Interviewer: The target is the sporulation initiation factor Spo0A from Erysipelotrichaceae: MEDVIMQQIVNIIAKDENRREEEVYQDMCVAIDCAYDHEDASIREQWRKIPHAQDKPTPQEVIAYFADNLQVHSNVRNFQK

The starting binder is an antibody Fv: VH: QVQLKESGPGLVAPSQSLSITCTVSGFSIIFSTVNWVRQPPEKGLEWLGMIVLPVFTIYNSALKSRLSITKDNSKSQVFLKMNSLQTDDTARYYCAMSRGGFIIRYWGQGTLVTVSA VL: NIMMTQSPSSLAVSAGEKVTMSCKSSQSLFYSKTRKNLLAWYQQKPGQSPKLLIYWASTRASGVPDRFTGSGSGTDFTLTINSVQTEDLAVYYCHQQYGPPTFGGGTKLEIK

Predicted complex (target, then binder):
């Protein structure tokens, strides 16, 4: 489920920005890593609340966390446009 | 197709608060990072803060006590509030967006805010 | 915060000339996990919003002419315009995303 949503997001971004899907995904990972290890402790604390199986959240885990707290699934039109 | 448009008050008296709305179309702000950046006349760009997903905000440390960034995902709107304005807060205020990462790729046209003593 | 220092503050050249401008950070922008330098360059033409030129220090954004080249790593970065065109009149900003984002002071490019 999260993988399907992530694949749709990555595909849309890659197409719109004329980038490889792998590059888009890597960009997301860089941003998460920077936030997770951010110098401001309050930011690190917020990001550590996101459940993750490995040492840092994946983009899929970040989306899953917010899908549970937001009605992401209810508006595919906003996502795709 | 992603478009950002700022809407603000134009003129603000000193010591008052500034509120600016960024309306985003063409992509969901749930999966986006929206930044606020200002530029005083004939000066450089200053990053103010960003909202990463609905619950995480990061502010310019020098301005943190005066700033609040929030969003309404259902309206695709991001809000900047800045308190205790002084004349040196006169600037063009931009919203600017990254999708999935922190590299800013989309900018609004900016809105001029003048703080008149 | 990471301080970003750009030089020169301004310069003027003739069309067709090569231009280089410098951006230096107070600490390394190299992110070891992805092996990327978290540095971007923006172009702001008169009366316009900034536009992304280069990200990850050396990757050209889509639609950016190949006369724009980013290079450098760690704390020292360079934007090069190999054959300046009249439409390149702008202020150029570097921007880091390693820590809380900060911009350099800008380099104003004028065409004689």
């Amino acid at each position: 489920m999260e993988d399907v949503i992530m694949q749709q997001i990555v595909n849309i971004i890659a197409k719109d920005e004329n980038r490889r899907e792998e590059e888009v995904y890597q960009d997301m990972c860089v941003a998460i890593d920077c936030a997770y290890d951010h110098e401001d402790a309050s930011i690190r604390e917020q990001w550590r609340k996101i459940p993750h199986a490995q040492d840092k959240p994946t983009p899929q885990e970040v989306i899953a966390y917010f899908a549970d707290n937001l009605q992401v699934h209810s508006n595919v039109r906003n996502f795709q446009k | 197709q992603v478009q950002l448009k700022e809407s603000g008050p134009g003129l603000v008296a000193p010591s008052q608060s500034l509120s600016i709305t960024c309306t985003v179309s063409g992509f969901s702000i749930i999966f986006s990072t929206v930044n606020w950046v200002r530029q005083p006349p004939e000066k450089g760009l200053e990053w103010l803060g960003m909202i990463v997903l609905p619950v995480f905000t990061i502010y310019n440390s020098a301005l943190k006590s005066r700033l609040s960034i929030t969003k309404d995902n259902s309206k695709s709107q991001v809000f900047l509030k800045m308190n205790s304005l002084q004349t040196d807060d006169t600037a063009r205020y931009y919203c600017a967006m990254s999708r999935g990462g922190f590299i800013i790729r989309y900018w609004g046209q900016g809105t001029l805010v003048t703080v008149s003593a | 915060n990471i301080m970003m220092t750009q030089s020169p503050s301004s310069l003027a050249v003739s069309a067709g000339e090569k231009v280089t401008m410098s951006c230096k950070s107070s600490q390394s922008l190299f992110y070891s996990k992805t092996r990327k330098n978290l540095l971007a360059w923006y172009q702001q033409k008169p009366g316009q919003s900034p536009k992304l030129l280069i990200y990850w220090a050396s990757t050209r954004a889509s639609g950016v002419p190949d006369r724009f080249t980013g290079s450098g790593s760690g704390t020292d970065f360079t934007l090069t315009i190999n054959s300046v065109q009249t439409e390149d009149l702008a202020v150029y900003y570097c921007h880091q995303q390693y820590g809380p984002p900060t911009f350099g002071g800008g380099t104003k490019l004028e065409i004689k």

Where do they meet?

Designer: On a mostly helical surface. Heavy CDR-H1 and CDR-H2 cover hydrophobic target residues such as I13, W47 and F66, while CDR-H3 and the light chain meet acidic ones, including E17, E23 and D33. Every structure and outcome here is computed rather than measured. Numbering is sequential along each chain; binder residues are marked heavy or light, and the rest are the target's.

Interviewer: Heavy G100, in CDR-H3, grazes target D27, M28 and A31. Is the G100E variant a weaker or stronger partner?

Designer: Far weaker, the prediction says, and no reliable pose emerges. A carboxylate is probably unwelcome so near target D27. The starting design remains the baseline.

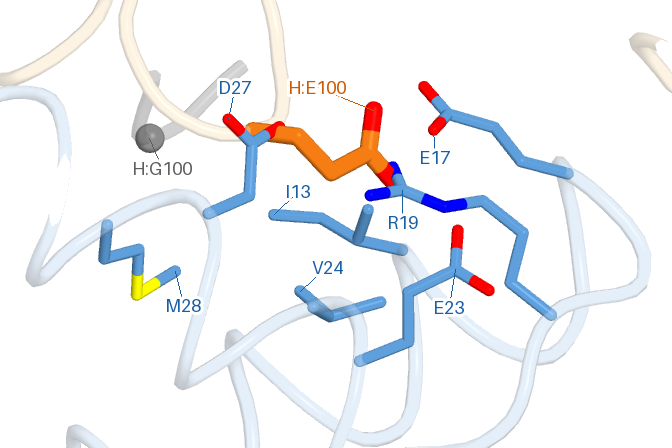
Heavy G100E overlaid on the earlier pose near target D27 and M28, with the old side chain gray, the new one orange and target residues blue. Only one of the repeated predictions is pictured each time, with dashes for its possible hydrogen bonds; the description keeps to bonds found in a majority of the models.

Interviewer: Next door, heavy R99 lies against target I13 and forms salt bridges with D16 and E17. Does heavy R99I weaken binding?

Designer: Yes, sharply in the prediction, leaving the binder's placement uncertain. Isoleucine offers hydrophobic surface but cannot pair with either acid, which likely explains the loss.

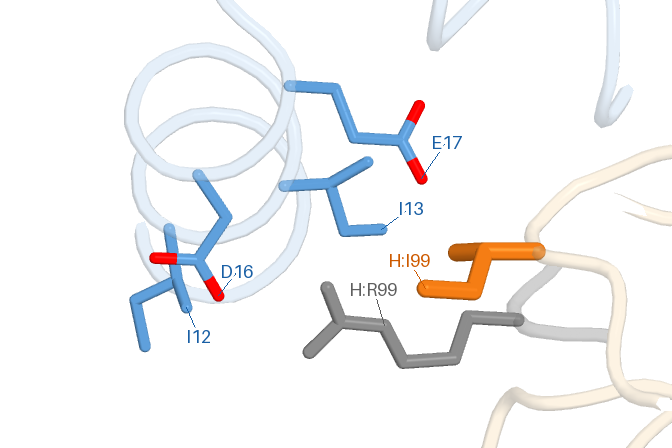
Heavy R99I beside target I13, D16 and E17.

Interviewer: Heavy I103 skims target D27, and light K33, in CDR-L1, pairs with target D33. Is heavy R99N+I103K with light K33Y going to bind worse?

Designer: Yes, it is predicted to be much worse, with no dependable pose. Removing two salt-bridging side chains is a plausible cause, though the three edits can't be separated.

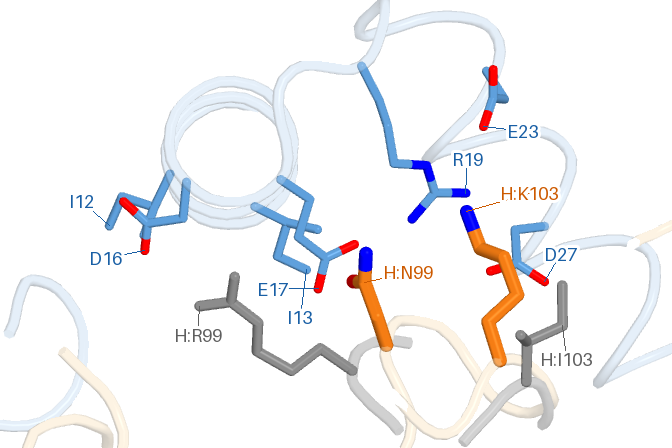
Heavy R99N+I103K overlaid on the earlier pose near target D16, E17 and D27.

Interviewer: Light Y98, in CDR-L3, only brushes target C34. Any binding benefit from light Y98E?

Designer: None. It's a large predicted liability, and no convincing complex forms. So faint a contact doesn't explain that; extra negative charge may suit this acidic site poorly.

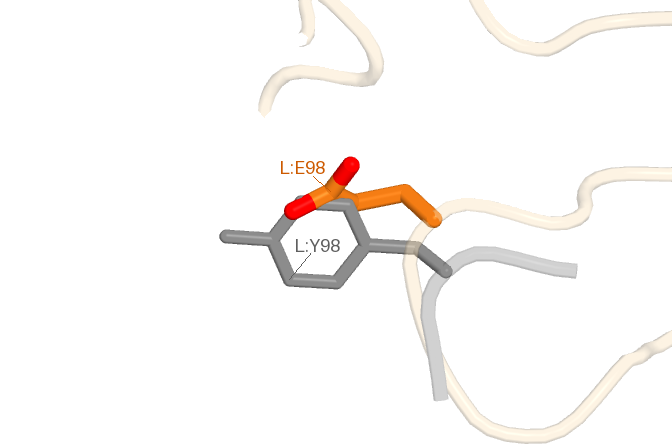
Light Y98E, with no target residue close enough to draw.

Interviewer: Heavy G26 has no steady contact, and light T34 rests on target V30. Would heavy G26E+R99M with light K33Y+T34W, again replacing both salt-bridging residues, hurt how this binder sticks?

Designer: Yes, it's predicted to hurt badly, with no trustworthy pose. Methionine has much of arginine's length without its charge, so lost pairing is again a suspect, although any of the four edits could contribute.

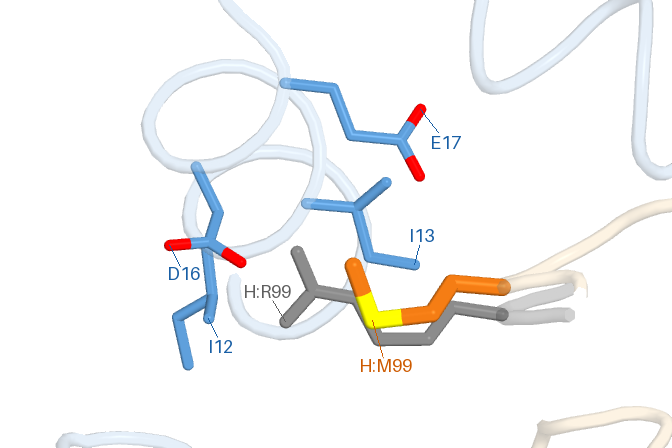
Heavy R99M beside target I13, D16 and E17.

Interviewer: Heavy I58, in CDR-H2, sits against target H38 and I43. How does heavy I58Y compare with the baseline in affinity?

Designer: It outperforms the baseline in the prediction. Tyrosine keeps both contacts and adds a hydrogen bond to target W47, so a ring with a polar tip seems to suit this spot. This becomes the baseline.

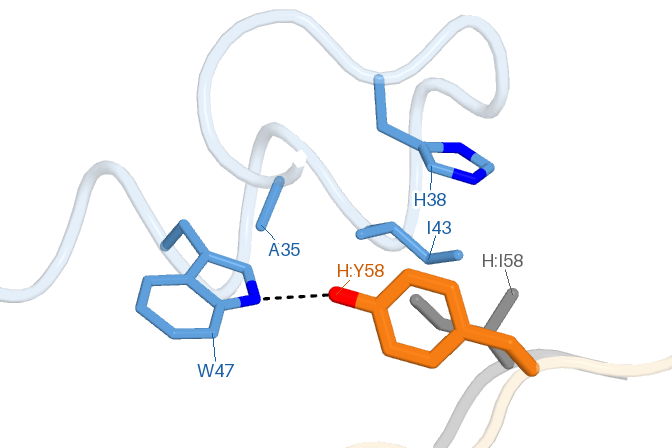
Heavy I58Y among target H38, I43 and W47.

Interviewer: Heavy F56 now touches target Q46, W47, I50 and F66, heavy F102 touches target A31, and light T34 touches target V30. Is heavy F56A+F102L with light T34I a weaker or stronger partner?

Designer: Stronger, it appears from the model, and the pose shifts. Heavy A56 settles on target A35, heavy L102 covers target V30 and A31 with a backbone hydrogen bond to D27, and light I34 reaches target Q26 as well as V30. Heavy T57 gains a backbone hydrogen bond to target H38, while heavy Y58 loses target I43 and W47. Smaller side chains may let the binder reseat, but no edit earns the credit alone. All three carry forward.

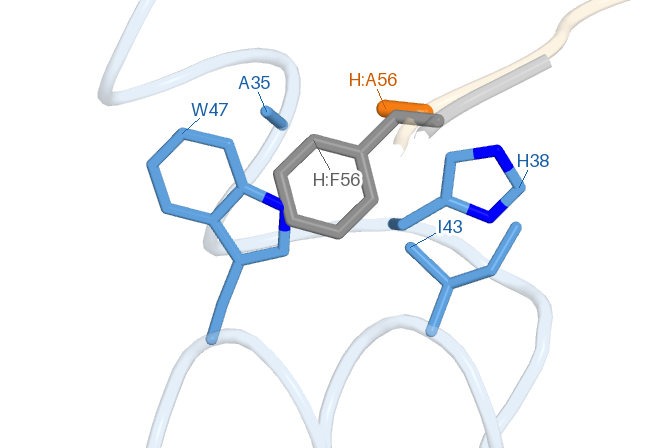
Heavy F56A near target A35 and W47, with the old binder overlaid on the new pose.

Interviewer: Heavy F31 contacts target I9, I63 and F79, heavy V52 contacts target A31, and heavy S98 has no regular partner. Does heavy F31L+V52L+S98A weaken binding?

Designer: No, predicted binding looks unaffected. Heavy L31 gives up target I9, heavy L52 adds target C34, and heavy I103 gains a backbone hydrogen bond to target D27. Gains and losses may cancel, and the baseline stays.

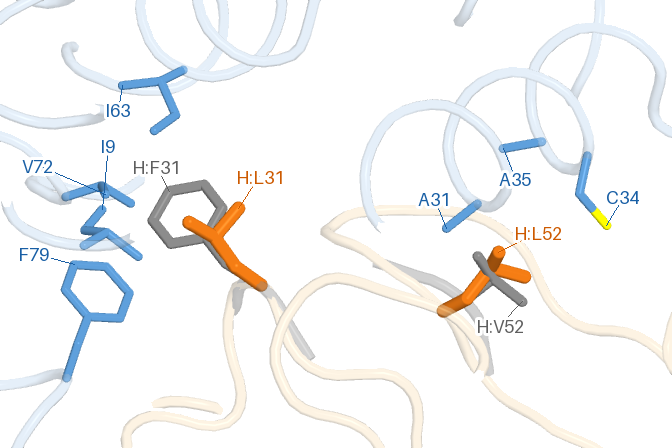
Heavy F31L+V52L with target I9, A31, C34, I63 and F79.

Interviewer: Heavy I30 leans on target L70, heavy R99 holds its two acids, and heavy G101 grazes target D27, M28 and A31. Is heavy I30P+R99L+G101F going to bind worse?

Designer: Yes, far worse by prediction, without a credible pose. Leucine cannot make the salt bridges, and adding proline or replacing glycine could also distort the loops.

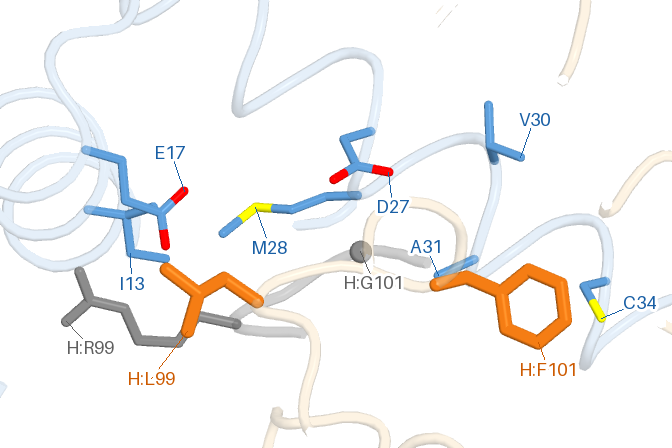
Heavy R99L+G101F overlaid on the earlier pose near target E17, D27 and A31.

Interviewer: Light Y55, in the framework, lies against target E23 and hydrogen-bonds to it. Any binding benefit from light Y55K?

Designer: None. It's a major predicted liability. Lysine forms a salt bridge with target E23 but comes close to the positive R19, and heavy-chain contacts with target D27 and F79 disappear. Repulsion and lost packing probably outweigh the new pair.

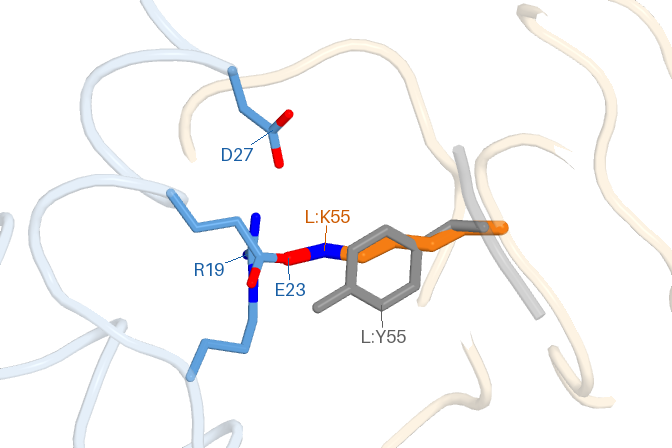
Light Y55K beside target R19, E23 and D27.

Interviewer: Light T59, in CDR-L2, just reaches target E23, while heavy R99 and light K33 still have their salt bridges. Would heavy R99Y with light K33N+T59H hurt binding?

Designer: Yes, it's predicted to hurt. Heavy Y99 keeps target I13 but loses D16 and E17, light N33 only hydrogen-bonds to target D33, and light H59 stays marginal. The missing charge pairs are the likely cost.

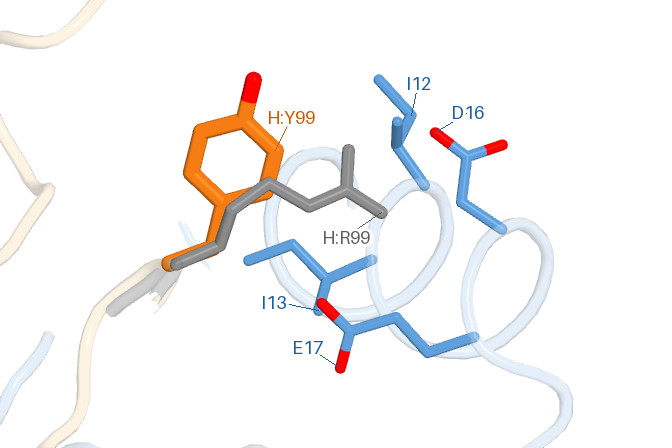
Heavy R99Y beside target I13, D16 and E17.

Interviewer: Heavy G101 has only glancing contact with target D27, M28 and A31. How does heavy G101Y alone compare with the baseline?

Designer: Its predicted affinity falls short. Tyrosine lies across target V30, A31 and C34 and makes a backbone hydrogen bond to D27. However, heavy L102 trades target A31 for D27, which heavy I103 and light W56 both lose. The ring seems to win contacts at its neighbours' expense.

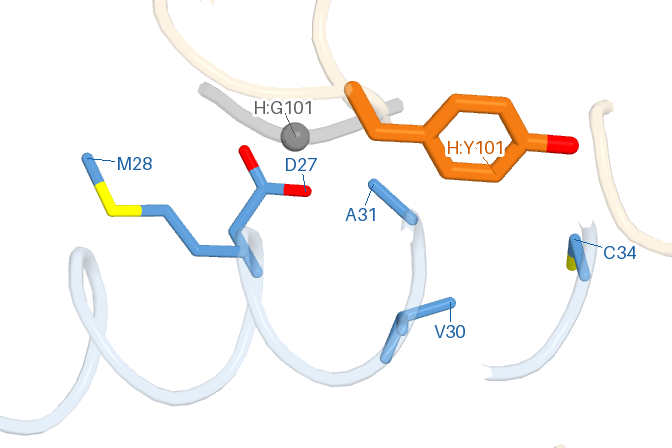
Heavy G101Y among target D27, V30, A31 and C34.

Interviewer: Heavy G100 skims target I13, D27, M28 and A31, and heavy F31 touches target I9, I63 and F79. Light K33 pairs with target D33 near the like-charged K56, and light Q97 has no lasting contact. Is heavy F31L+G100F with light K33R+Q97T a weaker or stronger partner?

Designer: Stronger, according to the prediction. Heavy F100 nestles among target M28, I32, P59 and I63. Light R33 keeps the salt bridge and adds target C29, heavy L31 retains only target F79, and light T97 stays out of contact. Heavy R105 gains a salt bridge to target D27, though heavy L102 and I103 lose contacts there. Filling a hydrophobic pocket plausibly helps, and would fit glutamate's poor showing at heavy 100, but that edit isn't isolated. All four join the baseline.

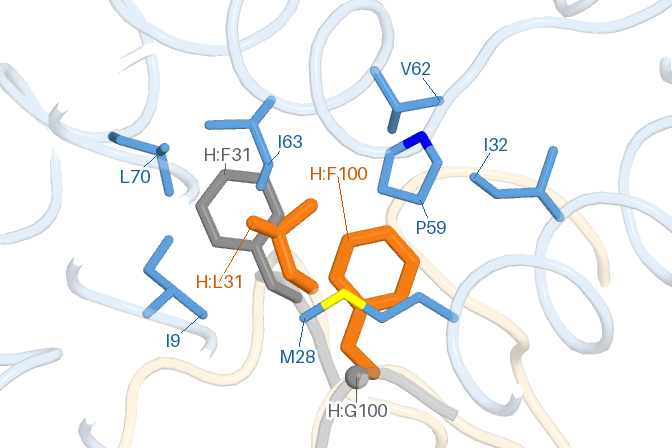
Heavy G100F+F31L with target I9, M28, I32, P59 and I63.

Interviewer: Alongside those heavy L31 and F100 contacts, heavy Y58 now touches target H38 and hydrogen-bonds to the C34 backbone, and heavy L102 covers target V30, A31 and C34. Does heavy L31F+Y58I+F100G+L102F, restoring four starting residues, weaken binding?

Designer: Yes, it is expected to. Heavy G100 makes a backbone hydrogen bond with target M28 but vacates the pocket, heavy I58 keeps only target H38, and heavy R105 loses target D27. Heavy F31 gains contacts and heavy F102 keeps the same partners, so the loss more likely comes from heavy 58 and 100.

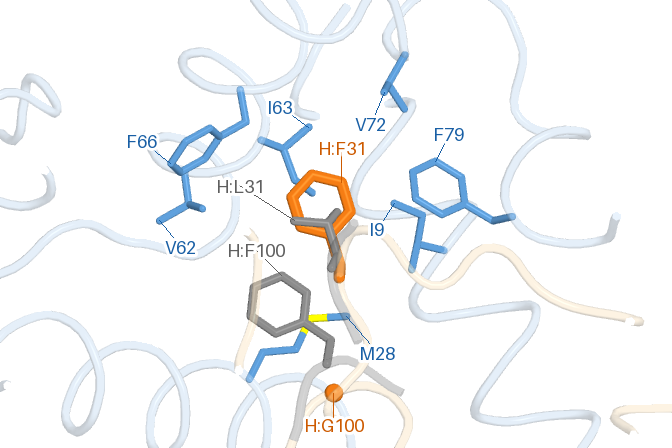
Heavy F100G+L31F with target M28, I63, F66 and F79.

Interviewer: Heavy R105 bridges target E17 and D27 beside R19. Heavy G101 brushes target D27 and A31, and light L38 brushes target V30. Is heavy G101N+R105N with light L38Y going to bind worse?

Designer: Yes, much worse in the model, and no reliable placement remains. Losing the arginine's salt bridges is a reasonable explanation, though the other edits could add crowding.

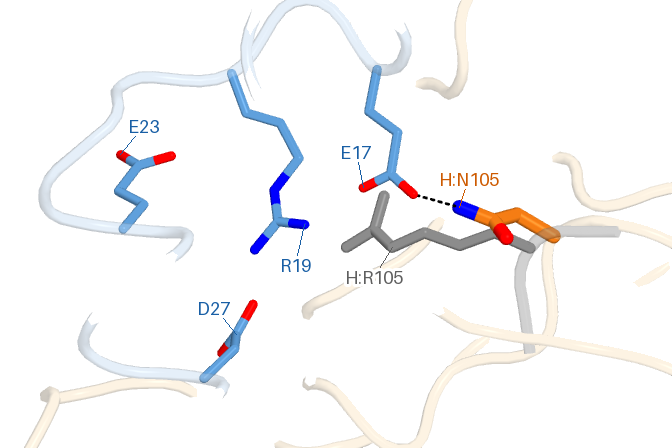
Heavy R105N near target E17, R19 and D27.

Interviewer: Light T59 now has no consistent contact. Any binding benefit from T59N?

Designer: No predicted benefit, no harm. Asparagine only grazes target E23, probably too little to matter, so the baseline stands.

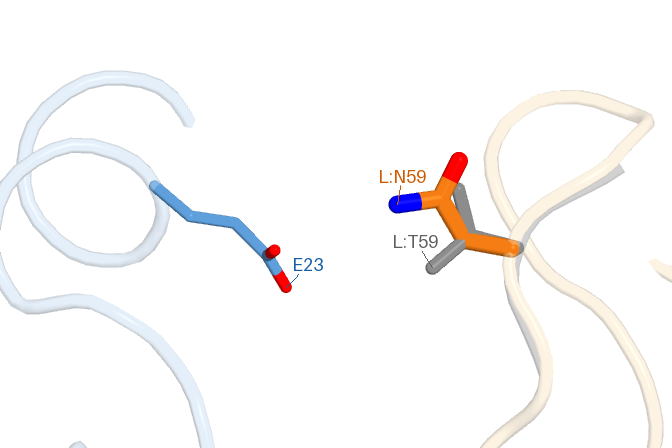
Light T59N near target E23.

Interviewer: Which design is best overall?

Designer: The one carrying heavy F31L+F56A+I58Y+G100F+F102L and light K33R+T34I+Q97T. Its interface is confidently modelled, and it is predicted to bind far better than the start: VH: QVQLKESGPGLVAPSQSLSITCTVSGFSIILSTVNWVRQPPEKGLEWLGMIVLPVATYYNSALKSRLSITKDNSKSQVFLKMNSLQTDDTARYYCAMSRFGLIIRYWGQGTLVTVSA VL: NIMMTQSPSSLAVSAGEKVTMSCKSSQSLFYSRIRKNLLAWYQQKPGQSPKLLIYWASTRASGVPDRFTGSGSGTDFTLTINSVQTEDLAVYYCHQTYGPPTFGGGTKLEIK

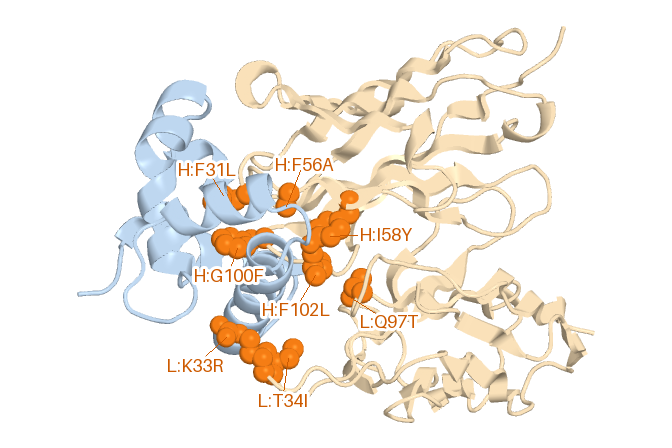
The whole final complex, with the target pale blue, the binder pale orange and side chains that differ from the start as orange spheres.

Interviewer: What does this target want from a binder?

Designer: The predictions favor hydrophobic packing flanked by well-placed positive charges. In CDR-H3, that means phenylalanine at heavy 100 for the target's M28 and I63 pocket, with arginines at heavy 99 and 105 for target D16, E17 and D27. They also favor a basic residue at light 33 facing target D33, and hydrogen-bonding tyrosines at heavy 58 and light 55. A small heavy 56 works alongside aliphatic residues at heavy 102 and light 34. Of these choices, only heavy R99, heavy Y58 and light Y55 are supported by single edits.

They disfavor removing the charge at heavy 99, putting acids at heavy 100 or light 98, and replacing heavy G101 with a bulky ring. Even positive charge needs the right neighbours on this acidic surface, so avoid lysine at light 55, where it sits beside target R19.